Engineer: The target is an HMA domain-containing protein from Verrucomicrobiota: MKHLLTLLLSLIAITSCVAGDPVQFIYHGEVAGIMCIHCTHKVESALSKMEGVRTVKVTRNESGGLPRLEIIAARATLTREDAVKALGEDAKMYDLRSLKLVKAK

The starting antibody Fv, numbered sequentially along each chain, is: VH: EVTLKESGPALVKPTQTLTLTCTFSGFSLATDPGIVGWIRQPPGKALEWLANIDDDDDIAYNPSLKNRLTISKDTSKNQVVLTMTNMDPVDTATYYCAREPPVGEVVWGQGTMVTVSS VL: DIQMTQSPSSLSASVGDRVTITCLASEDIEIYLAWYQQKPGKAPKLLIYAADLLQSGVPSRFSGSGSGTDYTLTISSLQPEDFATYYCQQAYTDAMTFGGGTKVEIK

Modelled complex:
Amino acid sequence: MKHLLTLLLSLIAITSCVAGDPVQFIYHGEVAGIMCIHCTHKVESALSKMEGVRTVKVTRNESGGLPRLEIIAARATLTREDAVKALGEDAKMYDLRSLKLVKAK
Amino acid sequence: EVTLKESGPALVKPTQTLTLTCTFSGFSLATDPGIVGWIRQPPGKALEWLANIDDDDDIAYNPSLKNRLTISKDTSKNQVVLTMTNMDPVDTATYYCAREPPVGEVVWGQGTMVTVSS
Amino acid sequence: DIQMTQSPSSLSASVGDRVTITCLASEDIEIYLAWYQQKPGKAPKLLIYAADLLQSGVPSRFSGSGSGTDYTLTISSLQPEDFATYYCQQAYTDAMTFGGGTKVEIK
Repeated sequence: MKHLLTLLLSLIAITSCVAGDPVQFIYHGEVAGIMCIHCTHKVESALSKMEGVRTVKVTRNESGGLPRLEIIAARATLTREDAVKALGEDAKMYDLRSLKLVKAK
Repeated sequence: EVTLKESGPALVKPTQTLTLTCTFSGFSLATDPGIVGWIRQPPGKALEWLANIDDDDDIAYNPSLKNRLTISKDTSKNQVVLTMTNMDPVDTATYYCAREPPVGEVVWGQGTMVTVSS
Repeated sequence: DIQMTQSPSSLSASVGDRVTITCLASEDIEIYLAWYQQKPGKAPKLLIYAADLLQSGVPSRFSGSGSGTDYTLTISSLQPEDFATYYCQQAYTDAMTFGGGTKVEIK
């Protein structure tokens, strides 16, 4: 039951024993300190190691201001504190200002 | 107040290795977060990024110069060192170091002019 | 390498003018666009990063906009201290390519 963003054609996509689309929880946050792609890769790599996380993406914030952190996860229990802990020493440079659940699918 | 100062030779002969040092005041490389980078500018031309090193020793190099560059920290002297091998007259430029803090303004050194000629 | 085409290469303007400088990337660079100001004999100064974020200490008359391949630096009311050369930089790849610069001169 992993591979929630892409159903594996060879594994589950044809005949899943458990229903339909995987449950996904979308989180949005704001992250300070992102100036280049290297910064983004460090943040994305660190946060992708958290249990239940499917994808991590730094994107433009449509309302302007700090870049948006988007996390797609299999659980609705992810907190900002979990993410800060996962950043570890990178939290010294990359300040996660917020993280909130914005959508469940 | 954070300040940075570049030091190194003003004149280098072709094929020699350039060693540049960026010395910090008001900031501790040993304990304080920040990203330190080197940038150069040939006379009358655009800026060119060279290398970065951060507080946990993650390093990135300009891919076109990667085989010629080495960046390192000397925390006992509060310095970042850039070494560039096989210098050529096209490498004549002003070399800057800069620091990006977690919060606040990016600070640059004044720059040091390096001329590469016979 | 991503090429950054900056236009115009120079312009003349008067104090109080609205100035617009454009930067075209050869491919999508998402948010990874910075703008620098440089005066003769001085180090560059970061104005804008992540396409539209104003660096600390930079006056609010400076703003950045754009996405994809097209980016713009705007100075809403040009001041005497704004006569300088301006550079865009992509930070989407490790090459971190700069544009050729735009010299803003007094008319």

Analyst: Every structure and binding outcome here is a prediction from modelled complexes, not a measurement.

Engineer: With light-chain T93I, is binding to the target tightened or loosened?

Analyst: Greatly loosened, by the prediction. Thr93 in CDR-L3 only grazes target Ile37. Isoleucine replaces its hydroxyl with more hydrocarbon, and the design has no reliable binding pose. So faint an original contact doesn't explain the loss. The starting design remains the baseline.

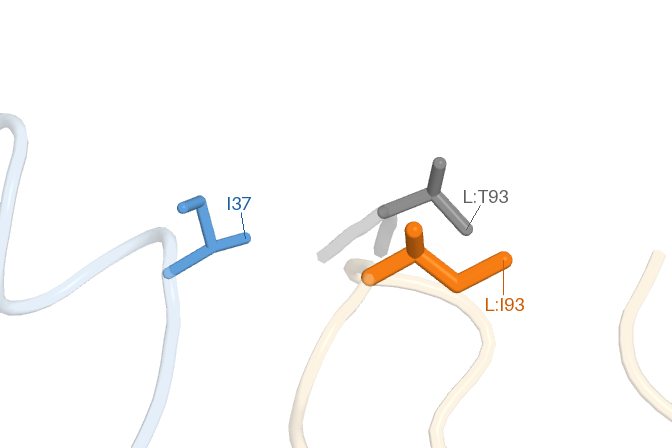
Light-chain T93I beside target Ile37, with the old side chain gray, the new one orange and the target's residues blue. These views use one predicted model apiece and draw its polar contacts as dashes; the text goes by what most predictions agree on, which may be fewer bonds.

Engineer: How does light-chain A91F affect recognition of the target?

Analyst: Predicted recognition suffers badly. Ala91 in CDR-L3 rests against target Cys36 and forms a backbone-to-backbone hydrogen bond with target Ile37. With phenylalanine, the complex can't be modelled with confidence. Backbones that approach so closely probably leave no room for an aromatic ring, and alanine stays.

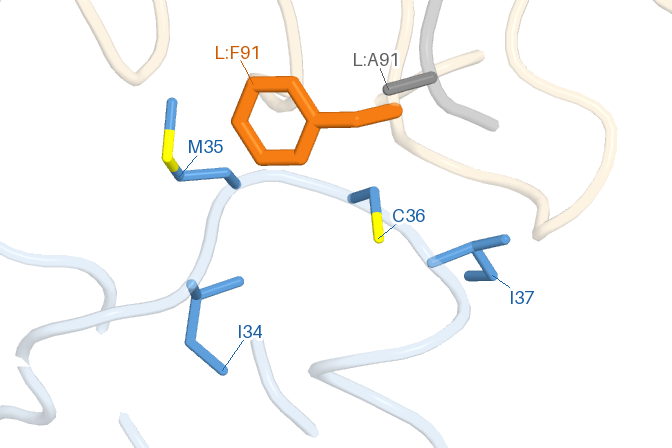
Light-chain A91F laid onto the earlier design's pose, with target Ile34, Met35, Cys36 and Ile37.

Engineer: Is the design with light-chain Y92A and M96R predicted to bind more strongly?

Analyst: Yes, it is predicted to bind far more strongly, and it becomes the baseline. In CDR-L3, Tyr92 lies against target Ile37 and Met96 against target Cys36, whereas their replacements only brush those partners. Meanwhile, heavy-chain Ile35 trades target Met93 for His38, and heavy-chain Asp54 gains packing and a hydrogen bond with that histidine.

Heavy-chain Asp56 also escapes the like charge of target Asp90, though heavy-chain Asp58 loses its salt bridge to target Lys42. The benefit may come from the heavy chain settling differently, but neither substitution can be credited alone.

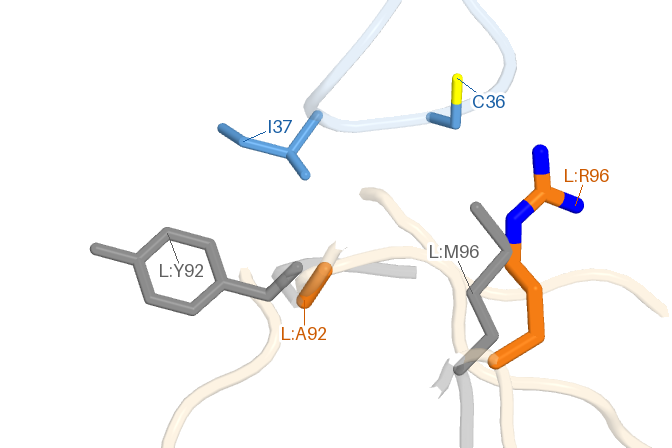
Light-chain Y92A and M96R with target Cys36 and Ile37.

Engineer: Would light-chain I31M help or hurt the interaction?

Analyst: It is predicted to hurt a great deal, so the baseline holds. Ile31 in CDR-L1 sits against target Arg60 and Pro67. Methionine keeps the arginine but meets target Glu62 instead of the proline. Light-chain Ala50 gains a backbone hydrogen bond to target Arg60, while light-chain Leu53 leaves target Gly65. A long, flexible side chain may fit this loop less snugly than a branched one.

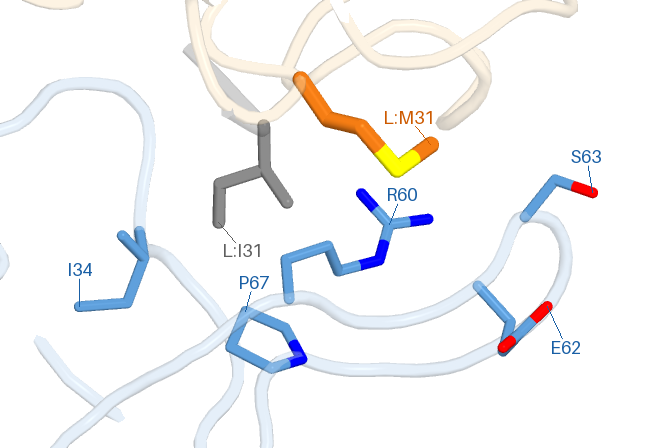
Light-chain I31M with target Arg60, Glu62 and Pro67.

Engineer: Does heavy-chain G34M tighten or loosen binding?

Analyst: It tightens modelled binding and joins the baseline. Both glycine and methionine at this CDR-H1 position make only glancing contact with target Met93, so the contacts don't account for the gain. Replacing a flexible glycine might steady the loop, but that is conjecture.

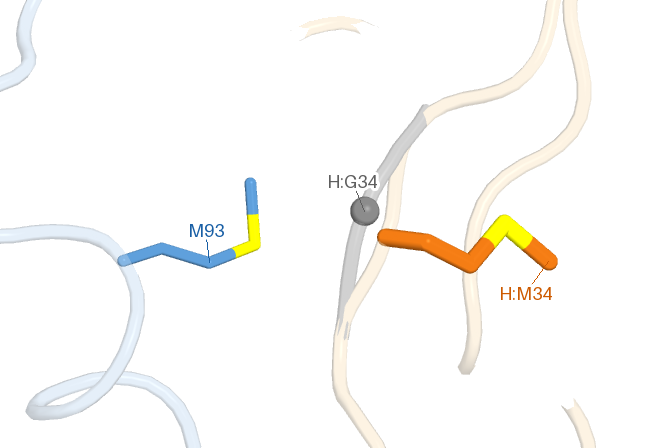
Heavy-chain G34M beside target Met93.

Engineer: What does light-chain D94E do to recognition?

Analyst: Predicted recognition is essentially the same. Asp94 in CDR-L3 skims target Ile37 and His38. Glutamate, one methylene longer, reaches the histidine to lie against it and form a hydrogen bond. The cost of ordering and desolvating the side chain may cancel that benefit. The baseline keeps aspartate.

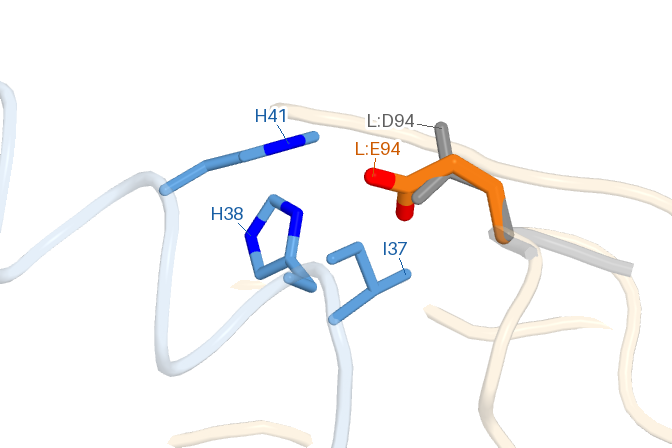
Light-chain D94E with target Ile37, His38 and His41.

Engineer: Is the heavy-chain D54E design expected to bind more strongly?

Analyst: No, it is expected to bind more weakly, and Asp54 stays. Either acid at this CDR-H2 position touches and hydrogen-bonds to target His38 and forms a salt bridge with target Lys42. The design even adds contacts, from heavy-chain Val103 to target Asp95 and from light-chain Tyr49 to target Gly33. None of this explains the decline, though the longer glutamate may strain to hold the same partners.

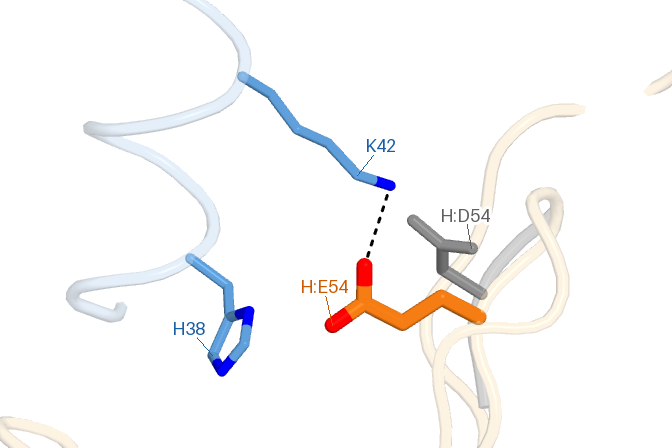
Heavy-chain D54E with target His38 and Lys42.

Engineer: Would light-chain I31L help or hurt?

Analyst: Hurt, and severely, in the prediction. Like methionine, leucine keeps target Arg60 but exchanges Pro67 for Glu62. The backbone of light-chain Gly66 also loses its hydrogen bond to target Arg60. Leucine and isoleucine are the same size, so I infer that shape matters here, particularly isoleucine's branch next to the backbone. Isoleucine is retained.

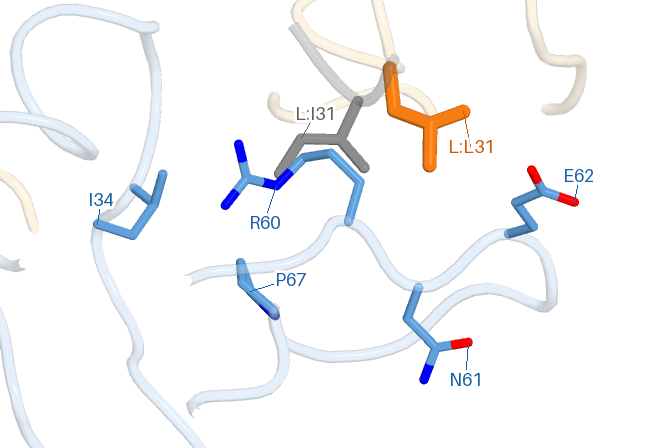
Light-chain I31L with target Arg60, Glu62 and Pro67.

Engineer: With heavy-chain P101G, is binding tightened or loosened?

Analyst: Tightened, as computed, and this design is the new baseline. Pro101 in CDR-H3 leans on target Met35, while glycine just grazes target Met93. Heavy-chain Pro102 eases away from that same Met93, and light-chain Gly66 loses its hydrogen bond to target Arg60. Lost contacts don't explain an improvement, but removing the proline ring may let the loop adopt a more comfortable conformation.

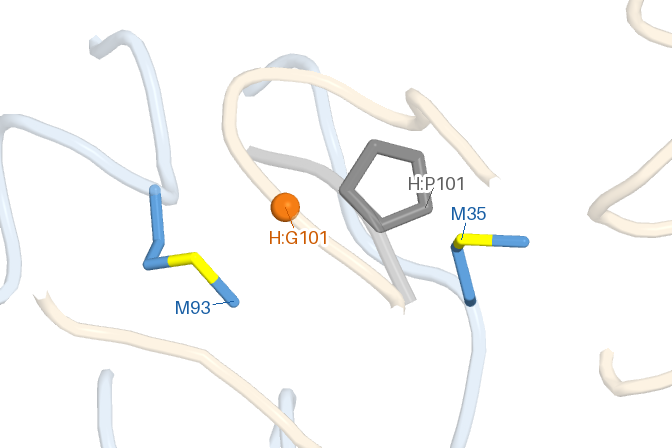
Heavy-chain P101G with target Met35 and Met93.

Engineer: What effect does heavy-chain V103I have on recognition?

Analyst: Recognition looks essentially unchanged in the model. Val103 in CDR-H3 contacts target Ala32 and shares a backbone hydrogen bond with target Met93. Isoleucine preserves the bond and shifts its packing to target Tyr94 and Asp95. That seems an even trade, and valine stays.

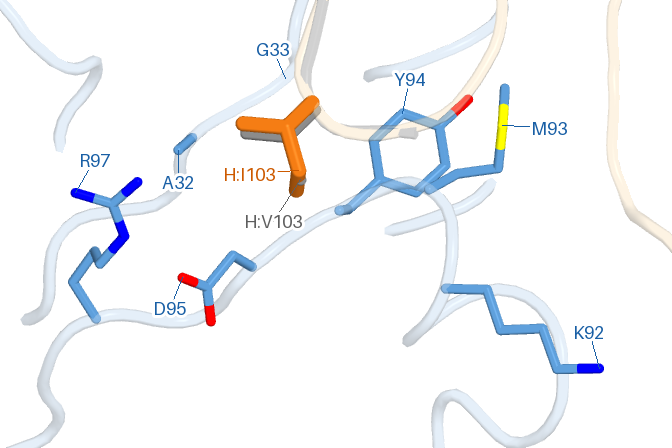
Heavy-chain V103I with target Ala32, Met93, Tyr94 and Asp95.

Engineer: Is the heavy-chain D58T design predicted to bind more strongly?

Analyst: No, its predicted binding is comparable, so the substitution isn't carried forward. Aspartate and threonine at this CDR-H2 position both rest on target His38, and light-chain Tyr49 picks up a contact with target Ile34. Heavy-chain Asp58 has no salt bridge to the target in this baseline, which may be why its charge is dispensable.

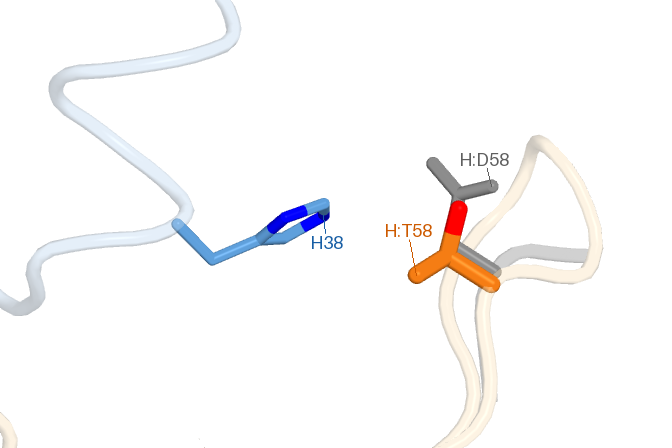
Heavy-chain D58T beside target His38.

Engineer: Would light-chain Y32M together with D52L help or hurt the interaction?

Analyst: The pair is predicted to hurt greatly, and neither is kept. Tyr32 in CDR-L1 covers target Cys36 and Ile37 and hydrogen-bonds to target Thr40. Methionine, lacking the ring and hydroxyl, retains only the cysteine contact. Asp52 in CDR-L2 hydrogen-bonds to the backbone of target Gly65, whereas the nonpolar leucine simply lies against target Gly64.

Heavy-chain Glu100 also parts from target Met35, and light-chain Ile31 and Leu53 from target Pro67 and Gly65, respectively. The lost hydrogen bonds and packing plausibly contribute, but I can't divide the blame between the substitutions.

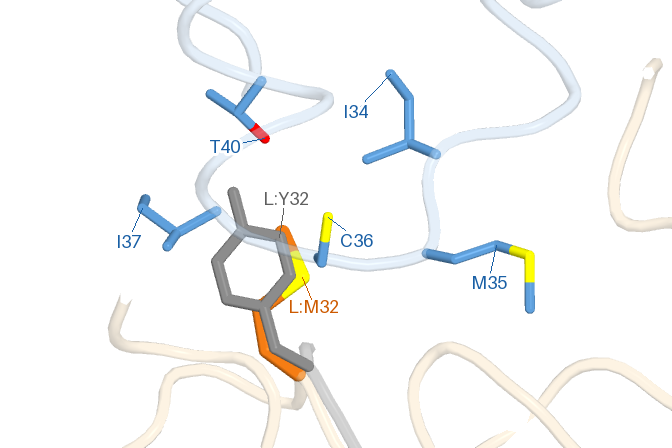
Light-chain Y32M with target Cys36, Ile37 and Thr40.

Engineer: On the current baseline, does light-chain T93I tighten or loosen binding?

Analyst: Seemingly neither, by the prediction, so threonine stays. Both side chains make only marginal contact with target Ile37. The same substitution is very damaging in the starting design, so its effect depends on the surrounding sequence. The nearby CDR-L3 substitutions may make it tolerable, although the heavy chain differs too.

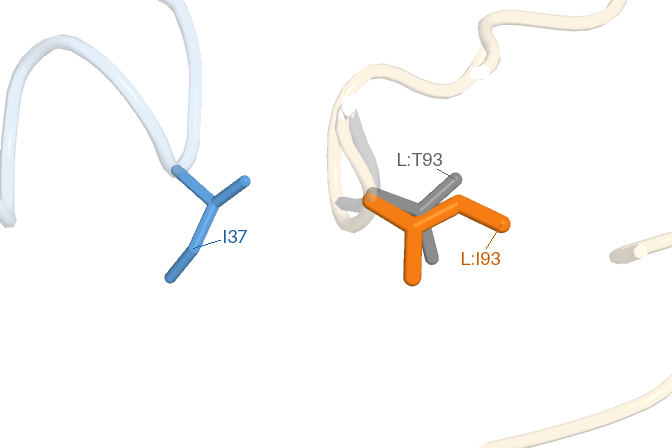
Light-chain T93I beside target Ile37.

Engineer: How do heavy-chain P102D and light-chain D94T together affect recognition?

Analyst: Predicted recognition suffers heavily, and the baseline stands. Pro102 in CDR-H3 lightly touches target Lys92 and Met93, as Asp94 in CDR-L3 does target Ile37 and His38. The new design yields no dependable pose, so there are no new contacts to compare. Altered loop shape or charge could be responsible, and neither substitution is isolated.

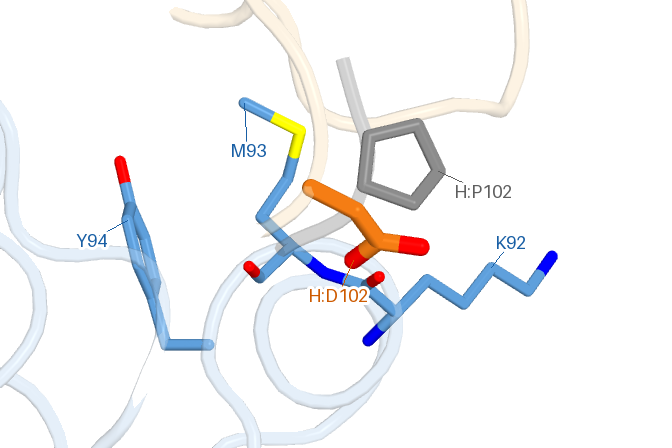
Heavy-chain P102D laid onto the earlier design's pose, with target Lys92, Met93 and Tyr94.

Engineer: Is the design with heavy-chain V103L and light-chain A92G expected to bind more strongly?

Analyst: No, its computed binding is comparable, and neither is adopted. Leucine keeps valine's contact with target Ala32 and the backbone bond to target Met93, and also reaches target Asp95. Glycine, like alanine, hardly meets target Ile37.

Elsewhere, heavy-chain Pro102 settles against target Lys92, and light-chain Tyr49 and Ser67 against target Ile34 and Arg60, respectively. Light-chain Ile31 loses target Pro67, so either the gains compensate or that contact alone isn't decisive.

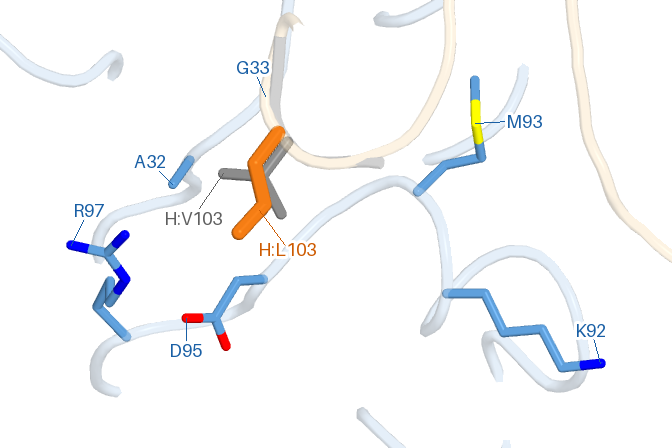
Heavy-chain V103L with target Ala32, Met93 and Asp95.

Engineer: Would heavy-chain D55E help or hurt?

Analyst: Neither, really, in the prediction, and aspartate stays. Both acids at this CDR-H2 position form a salt bridge with target Lys42 while sitting near the negative target Asp90, so the balance of attraction and repulsion probably changes little. Heavy-chain Ile35 regains contact with target His38, and light-chain Gly66 its hydrogen bond to target Arg60, without evident benefit.

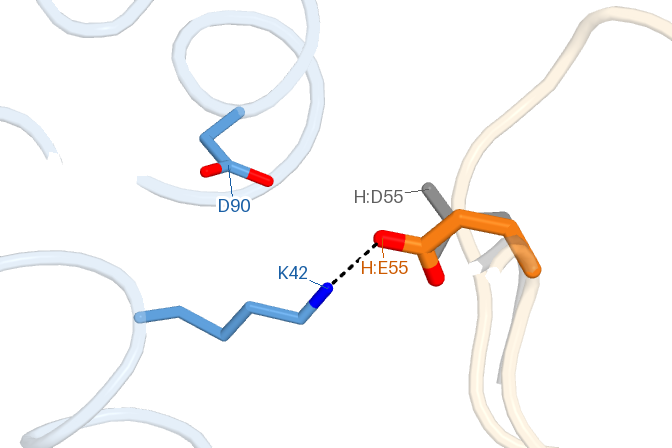
Heavy-chain D55E with target Lys42 and Asp90.

Engineer: Which design ranks best overall?

Analyst: The one carrying light-chain Y92A and M96R with heavy-chain G34M and P101G. Its predicted binding is far better than the starting design's, and its interface is modelled with confidence: VH: EVTLKESGPALVKPTQTLTLTCTFSGFSLATDPMIVGWIRQPPGKALEWLANIDDDDDIAYNPSLKNRLTISKDTSKNQVVLTMTNMDPVDTATYYCAREGPVGEVVWGQGTMVTVSS VL: DIQMTQSPSSLSASVGDRVTITCLASEDIEIYLAWYQQKPGKAPKLLIYAADLLQSGVPSRFSGSGSGTDYTLTISSLQPEDFATYYCQQAATDARTFGGGTKVEIK

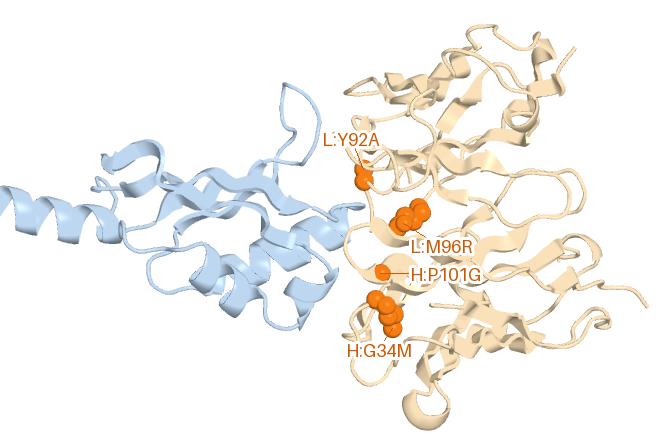
The whole final complex, with the target pale blue, the binder pale orange and side chains that differ from the start as orange spheres.

Engineer: What does this target want from a binder?

Analyst: The predictions favor an acidic CDR-H2, with heavy-chain Asp54, Asp55 and Asp56 around target Lys42. Heavy-chain position 54, which also engages target His38, prefers the shorter acid, while 55 accepts glutamate and 58 threonine. Heavy-chain position 103 keeps its backbone bond to target Met93 with valine, isoleucine or leucine. Heavy-chain Pro33 meets target Lys92 and Met93, and heavy-chain Glu100 and Val106 join light-chain Tyr49 around target Met35, though no design varies these.

On the light chain, they favor isoleucine at 31 against target Arg60 and Pro67, and a small alanine at 91 against target Cys36 and Ile37. Light-chain Ala92 with Arg96 is favored as a pair, as is keeping the hydrogen-bonding Tyr32 and Asp52. Heavy-chain Met34 and Gly101 help despite scant contact, possibly through loop conformation.

The predictions argue against a bulky ring at light-chain 91, methionine or leucine at light-chain 31, glutamate at heavy-chain 54, and combining heavy-chain P102D with light-chain D94T. They appear to reward the fit of these loops more than added contacts.